Interviewer: The starting design is an antibody Fv against an RNA-binding S4 domain-containing protein from Acetobacteraceae.

The target sequence is: MAEGGEDRDWQRLDKWLWCARVAKTRAACSRMVEAGSVRINRQPTDKPHARLRPGDVLTLALGSPERGSVRIWRVLALGGRRGPASEARGLFEDLSAPPPSQQG

The starting design is: VH: QVQLVQSGAEVKKPGSSVKVSCKASGYTFTSYSMNWVRQAPGQGLEYLGIIYPNSGYANYNEKFKGRVTITADKSTSTAYMELSSLRSEDTAVYYCARGMKVGIFDDTEFDVWGQGTMVTVSS VL: DVVMTQSPLSLPVTLGQPASISCRSSQSLSWPKWPIELYWFQQRPGQSPRRLIYQASNRDSGVPDRFSGSGSGTDFTLKISRVEAEDVGVYYCMQHRADPATFGQGTKLEIK

Predicted complex (target, then binder):
Amino acid sequence: MAEGGEDRDWQRLDKWLWCARVAKTRAACSRMVEAGSVRINRQPTDKPHARLRPGDVLTLALGSPERGSVRIWRVLALGGRRGPASEARGLFEDLSAPPPSQQG
Amino acid sequence: QVQLVQSGAEVKKPGSSVKVSCKASGYTFTSYSMNWVRQAPGQGLEYLGIIYPNSGYANYNEKFKGRVTITADKSTSTAYMELSSLRSEDTAVYYCARGMKVGIFDDTEFDVWGQGTMVTVSS
Amino acid sequence: DVVMTQSPLSLPVTLGQPASISCRSSQSLSWPKWPIELYWFQQRPGQSPRRLIYQASNRDSGVPDRFSGSGSGTDFTLKISRVEAEDVGVYYCMQHRADPATFGQGTKLEIK
């Protein structure tokens, strides 16, 4: 079933984003990439088929770069399927700080 | 005020290691990445790598072939850079510099620098 | 790696006159939805570098308004409208759109 994962050390960016639940449909993930909202290792891409590997660092721009949020995720694993949210959280490590819990 | 204070100058022999510290104050240490850069005497600036202190994840310039290790201690708000297998060409001033705020787009990239740590490698 | 090329490398300037420093990148630093991650630093003799300009054109707090940055794509410029004695030092451009961050070679500004 995960034949691509066994034969390759990479996955299409749009499929991985969909498995990770970044957007509701694979087409929406593809459009996000085509709009320039994703970097792989800080390199912007507009190719939904760009190759993503475990260890890569994704930068995701949600909304405008001036006003939206930026998420910085390290890819931990390739996606086999779009599973529940708990499974999706296992595909990446969020390098972004959580909301501040302490005041300086 | 935001401040980065580095450890003092070091003189090392070839083949040894050095560990430079960078203590942050005046801001929330875990909310920003930290960069490391060096400058050989009379030369330009060279990037070594970055750490995200909250997660402990570090990423390195591949030029250094695994000789660099960057770490952070959240409890002391201190980042460290260790360079192993020192050579004479590693003689340089080593700087830490604050990076981007994690989780929002606020451009603090290299906006604050440490005072520098001279590392001299000589036989 | 993205190569950053500065010109000139040595810049003697008469006090009170304008100065201009060019920085060119081997890859475009412009991309839709992303700010231009091009920075300018000043390093006075014996000091740590100081950030002057971020995102190609934004002046940092406390930087005199005689400093300005401009450019997009692969071509960037730092201008000083009237050079003062305190401006002596080395100026670096830097990109961090791509890892690793890379710096220009530096432009040494001197009063002639």

With residues numbered sequentially along each chain, how does the antibody sit?

Designer: Its heavy-chain loops meet a largely hydrophobic target surface around Val70, Ile72 and Leu95. Its light-chain loops cover the target stretch from Gly36 to Asp46, where light-chain Trp31 and Trp34 supply aromatic contacts and light-chain Glu37 forms salt bridges with target Arg39 and Arg42. All structures and outcomes here are model predictions, untested by experiment. Each step starts from the best design so far, and its changes are kept only if it improves on that design.

Interviewer: What does light-chain Asp99→Glu do in CDR-L3?

Designer: It is predicted to weaken binding. The aspartate rests against target Arg42. Glutamate keeps the charge but is longer, so reach may matter here. The variant cannot be placed reliably on the target, leaving its contacts unknown.

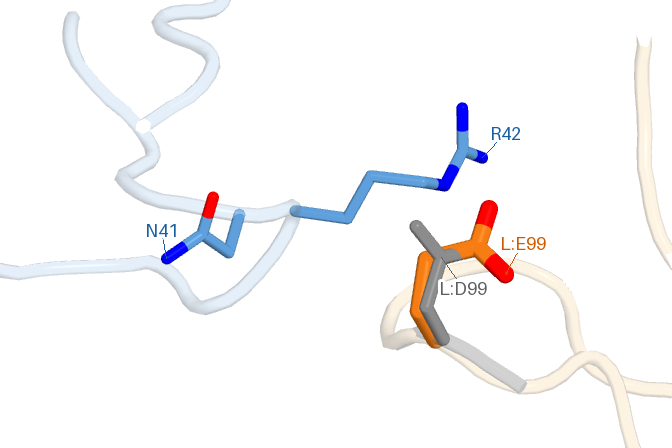
Light-chain Asp99→Glu, with the old side chain gray, the new one orange, and target Asn41 and Arg42 blue. Dashes in these pictures mark polar contacts in a single prediction; the text follows the consensus of the predictions, so the two can differ.

Interviewer: And heavy-chain Tyr57→Asp/Phe105→Arg?

Designer: Predicted binding is reduced. The CDR-H2 tyrosine lies against target Val57, Arg74 and Leu95, and the CDR-H3 phenylalanine against target Pro65 and Val70. Charged replacements probably suit these mostly nonpolar patches poorly, though their placement is uncertain.

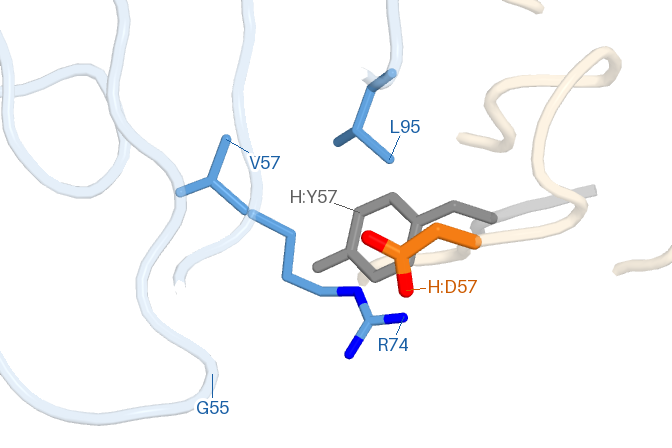
Heavy-chain Tyr57→Asp beside target Val57, Arg74 and Leu95.

Interviewer: How about light-chain His96→Glu/Ala98→Leu?

Designer: This CDR-L3 pair is predicted to be harmful. The histidine contacts target Arg42, with a backbone hydrogen bond, while the alanine grazes target Arg42 and Gln43. An acid near arginine sounds attractive, but no dependable arrangement emerges, and either change could be responsible.

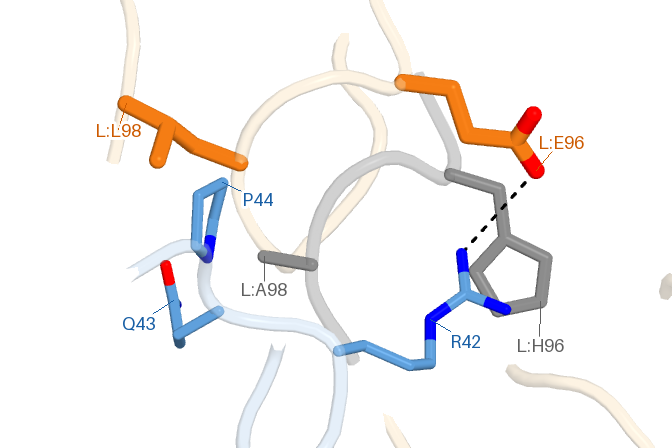
Light-chain His96→Glu/Ala98→Leu with target Arg42, Gln43 and Pro44.

Interviewer: What of heavy-chain Phe105→Leu with light-chain Trp31→Asn/His96→Ala/Arg97→Ser?

Designer: That is a poorer predicted binder. Every side chain shrinks, including the CDR-L1 tryptophan spanning target Pro44, Thr45 and Asp46 and the arginine beside that proline. Lost contact surface is a plausible cause, although the new geometry is unresolved.

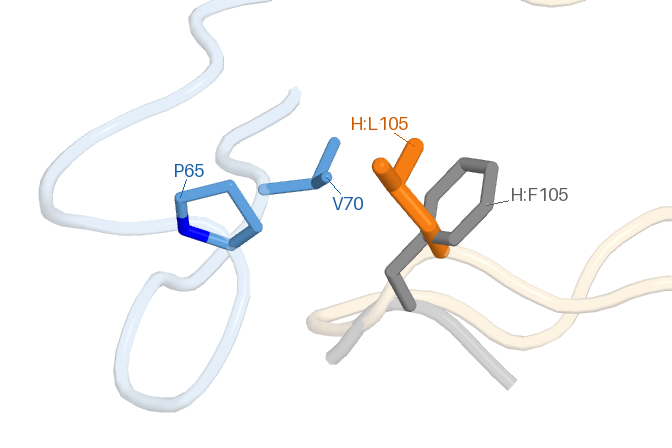
Heavy-chain Phe105→Leu near target Pro65 and Val70.

Interviewer: Suppose the step is light-chain Trp31→Met/Pro32→Ser.

Designer: It is predicted to diminish binding. Methionine lacks the flat ring that covers target Pro44 through Asp46, and replacing the proline, which skims target Gly36, may loosen the loop. Both are inferences, since the variant has no trustworthy placement.

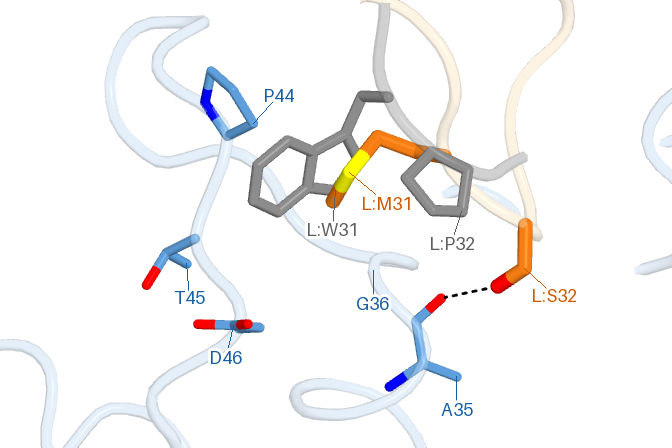
Light-chain Trp31→Met/Pro32→Ser with target Gly36, Pro44, Thr45 and Asp46.

Interviewer: What happens with light-chain Gln27→Thr/Trp31→Ser?

Designer: Predicted binding is reduced. The glutamine only brushes target Gln43, so trading the broad tryptophan for a small polar residue is the likelier cause. This step cannot separate them, and its contacts are uncertain.

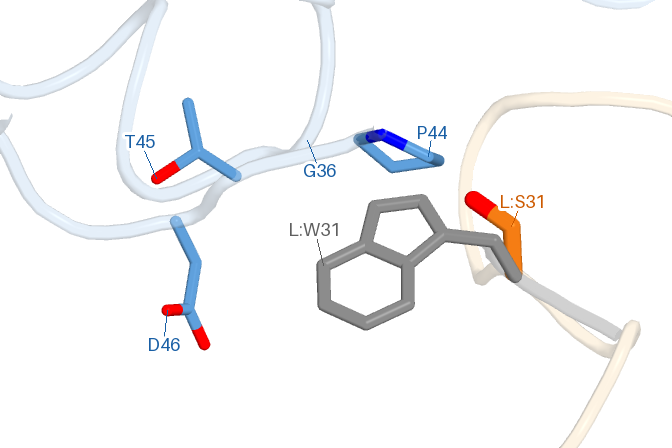
Light-chain Trp31→Ser beside target Pro44, Thr45 and Asp46.

Interviewer: And heavy-chain Phe105→Val with light-chain Asp99→Phe?

Designer: Together they are predicted to weaken binding. Valine may fall short of target Pro65 and Val70, while phenylalanine removes a negative charge beside target Arg42. The modelled complex is too uncertain to confirm either idea.

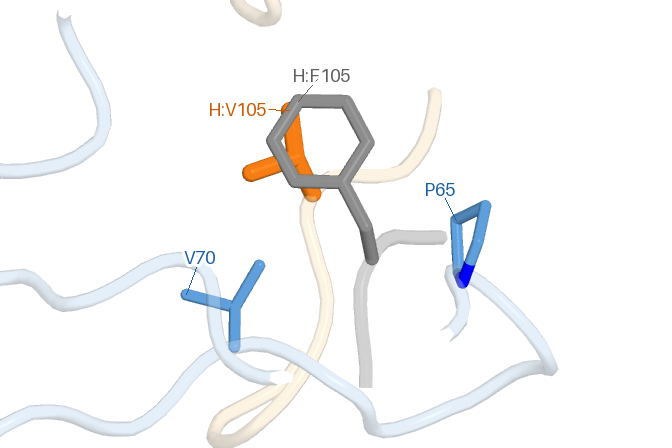
Heavy-chain Phe105→Val with target Pro65 and Val70.

Interviewer: How does light-chain Lys33→Met/Arg97→Asp fare?

Designer: It is a poorer predicted binder. The lysine hydrogen-bonds to target Ser37, a role methionine's side chain is ill suited to fill. Aspartate also offers less surface than arginine for target Pro44. Either could matter, but where the replacements settle is unclear.

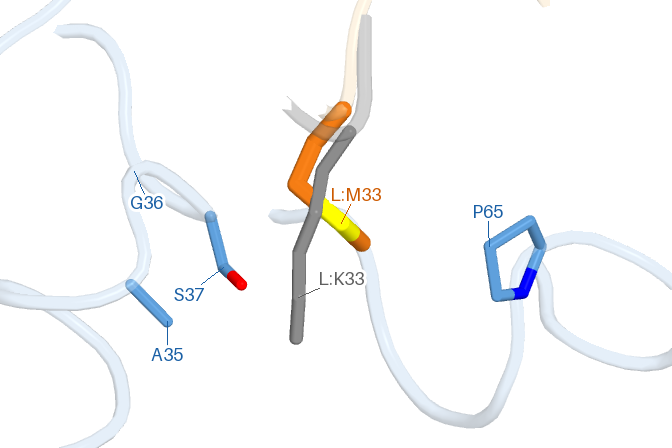
Light-chain Lys33→Met near target Ala35, Gly36 and Ser37.

Interviewer: What about light-chain Trp31→Asn alone?

Designer: That change is predicted to be harmful, and here the effect belongs to one position. Although the variant's geometry is unsettled, it suggests that a small amide cannot replace a broad ring over target Pro44, Thr45 and Asp46.

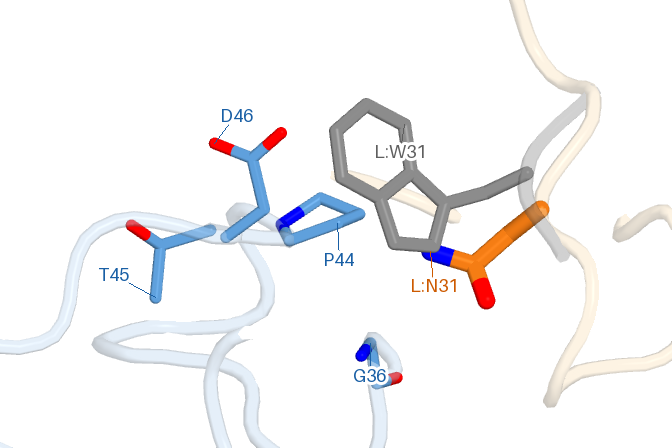
Light-chain Trp31→Asn with target Pro44, Thr45 and Asp46.

Interviewer: What comes of heavy-chain Ser55→Tyr/Phe105→Ala?

Designer: The pair is predicted to diminish binding. The serine lightly touches target Glu93 and Leu95, where tyrosine might crowd, and alanine gives up the ring against target Pro65 and Val70. Without a reliable structure, neither can be singled out.

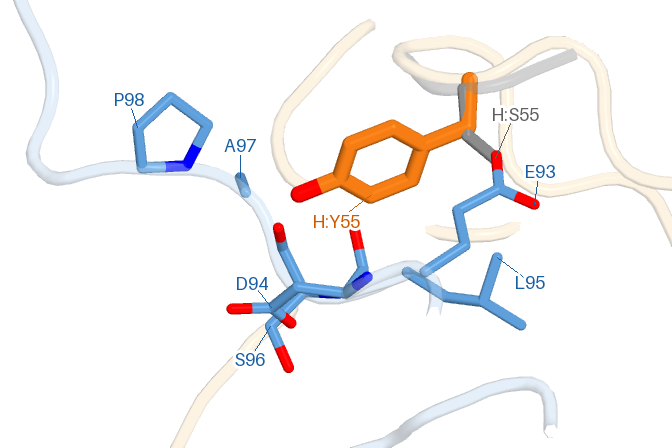
Heavy-chain Ser55→Tyr, overlaid on the earlier design's pose, near target Glu93 and Leu95.

Interviewer: Consider heavy-chain Gly103→Ser with light-chain Trp31→Glu.

Designer: Predicted binding is reduced. The glycine just reaches target Ser69, Val70 and Ser96. Glutamate removes the aromatic face and could repel target Asp46, though the new contacts cannot be assigned and the serine may contribute too.

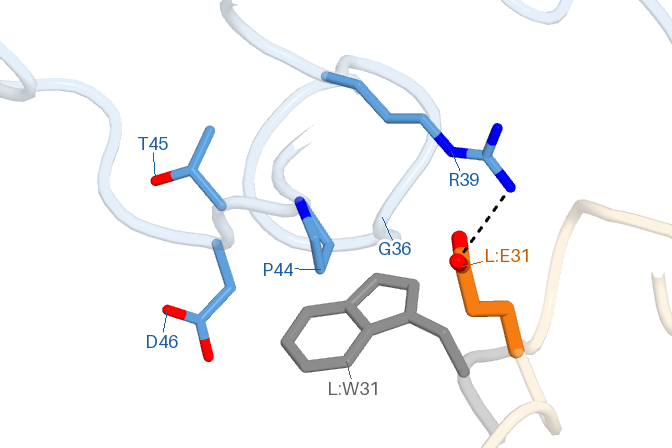
Light-chain Trp31→Glu with target Arg39, Pro44 and Asp46.

Interviewer: And light-chain Ala56→Val/Asp99→Phe?

Designer: This is predicted to be harmful, so the start remains the best design so far. The CDR-L2 alanine has no consistent target contact. That points toward losing the aspartate beside target Arg42, but the fit is unresolved and valine could act indirectly.

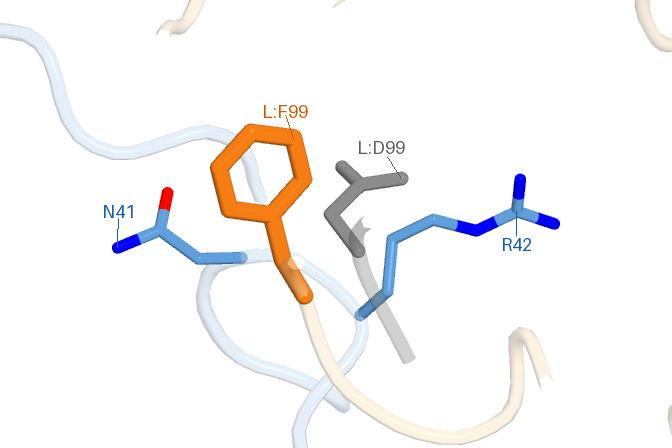
Light-chain Asp99→Phe beside target Asn41 and Arg42.

Interviewer: What about heavy-chain Tyr57→Ala with light-chain His96→Trp?

Designer: This is a far better predicted binder, and both changes carry forward. Alanine keeps the contact with target Leu95 but gives up Val57 and Arg74. Tryptophan retains histidine's contact and backbone hydrogen bond with target Arg42.

The gains appear elsewhere. Heavy-chain Ser55 hydrogen-bonds to the backbone of target Leu95, the backbone of heavy-chain Ala58 bonds to target Arg74, and heavy-chain Glu109 forms a salt bridge with target Arg42. Meanwhile, heavy-chain Phe105 leaves target Pro65. The interface seems to resettle, though neither change can take sole credit.

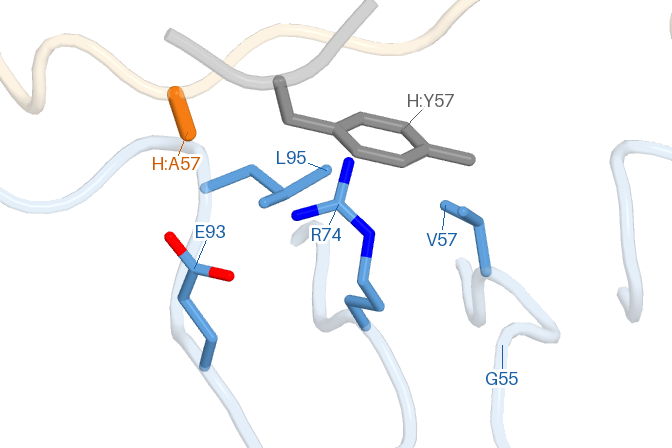
Heavy-chain Tyr57→Ala with target Val57, Arg74 and Leu95.

Interviewer: How does heavy-chain Asn54→Ile/Val102→Ser/Ile104→Thr with light-chain Trp31→Phe compare?

Designer: Predicted binding is improved, making this the best design so far. Where the asparagine met only target Pro98, isoleucine lies along Ser96, Ala97 and Pro98, and neighboring heavy-chain Ser55 now nestles against target Leu95. In CDR-H3, the new serine touches target Ser96 more lightly than valine did, and the threonine stays marginal at target Val70.

Phenylalanine still covers target Pro44, Thr45 and Asp46. The wider CDR-H2 contact may explain the gain, but no variant isolates it.

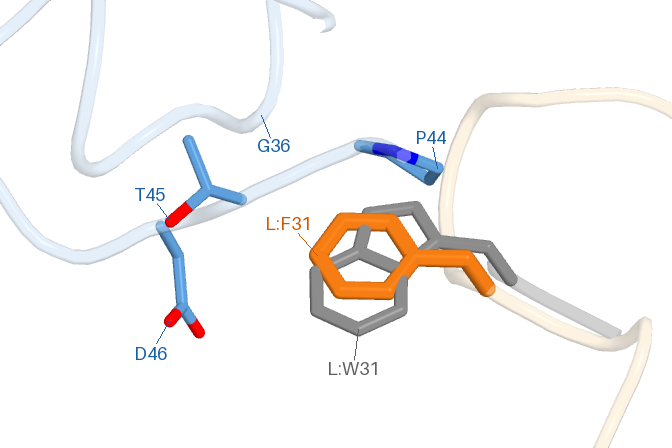
Light-chain Trp31→Phe beside target Pro44, Thr45 and Asp46.

Interviewer: What does light-chain Arg97→Met do?

Designer: It is predicted to strengthen binding, and it is kept. Like the arginine just before it, methionine leans on target Pro44 and shares a backbone-to-backbone hydrogen bond with target Gln43. The backbone of light-chain Trp96 also gains a bond to target Arg39. Perhaps it helps to keep a long side chain while shedding positive charge near the target's arginines.

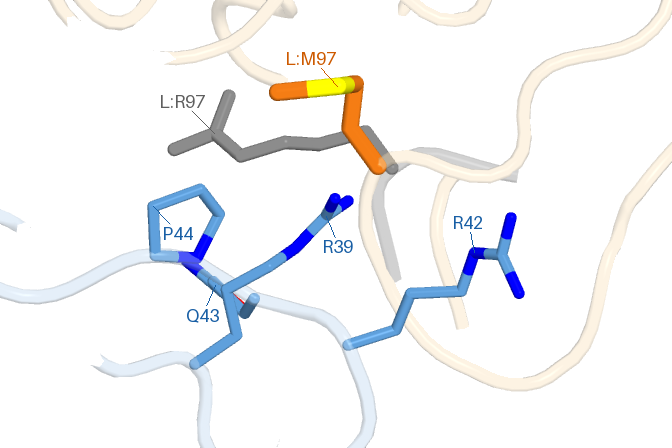
Light-chain Arg97→Met with target Arg39, Arg42, Gln43 and Pro44.

Interviewer: And light-chain Phe31→Leu?

Designer: It is predicted to weaken binding greatly, so phenylalanine stays. The ring by now spans target Gly36, Pro44, Thr45 and Asp46, whereas leucine reaches only Pro44. Light-chain Trp34 trades target Pro44 for Leu60, and a new backbone bond from light-chain Met97 to target Arg39 does not compensate. Hydrophobicity alone seems insufficient without a flat aromatic face.

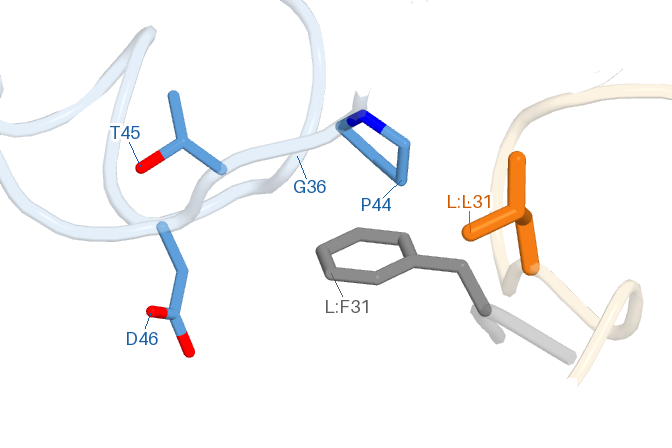
Light-chain Phe31→Leu near target Gly36, Pro44, Thr45 and Asp46.

Interviewer: Which design is best overall?

Designer: The one carrying heavy-chain Asn54→Ile/Tyr57→Ala/Val102→Ser/Ile104→Thr and light-chain Trp31→Phe/His96→Trp/Arg97→Met. It is a far better predicted binder than the start, with a confidently modelled interface.

Its sequence is: VH: QVQLVQSGAEVKKPGSSVKVSCKASGYTFTSYSMNWVRQAPGQGLEYLGIIYPISGAANYNEKFKGRVTITADKSTSTAYMELSSLRSEDTAVYYCARGMKSGTFDDTEFDVWGQGTMVTVSS VL: DVVMTQSPLSLPVTLGQPASISCRSSQSLSFPKWPIELYWFQQRPGQSPRRLIYQASNRDSGVPDRFSGSGSGTDFTLKISRVEAEDVGVYYCMQWMADPATFGQGTKLEIK

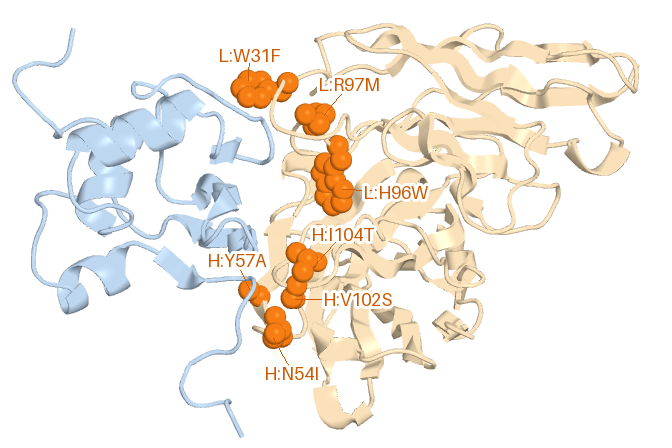
The final complex, with the target pale blue, the binder pale orange, and side chains that differ from the start as orange spheres.

Interviewer: So what does this target want from a binder?

Designer: The predictions favor an aromatic ring at light-chain position 31 over target Pro44 through Asp46, with light-chain Trp34 alongside. Around target Arg39 and Arg42, they favor acidic partners, namely light-chain Glu37 and Asp99 and heavy-chain Glu109. Light-chain Trp96 and Met97 add backbone hydrogen bonds, with uncharged methionine preferred to arginine.

Across the interface, they favor hydrophobic cover from heavy-chain Tyr52 on target Ile72 and Leu95, heavy-chain Ile54 along target Ser96 through Pro98, and heavy-chain Phe105 on target Val70. Small residues appear to suit heavy-chain positions 55 and 57, although that evidence comes from combined changes.

They argue against leucine or small polar residues at light-chain position 31 and against lengthening light-chain Asp99. Less certainly, because other changes always came with it, they also disfavor replacing the ring of heavy-chain Phe105.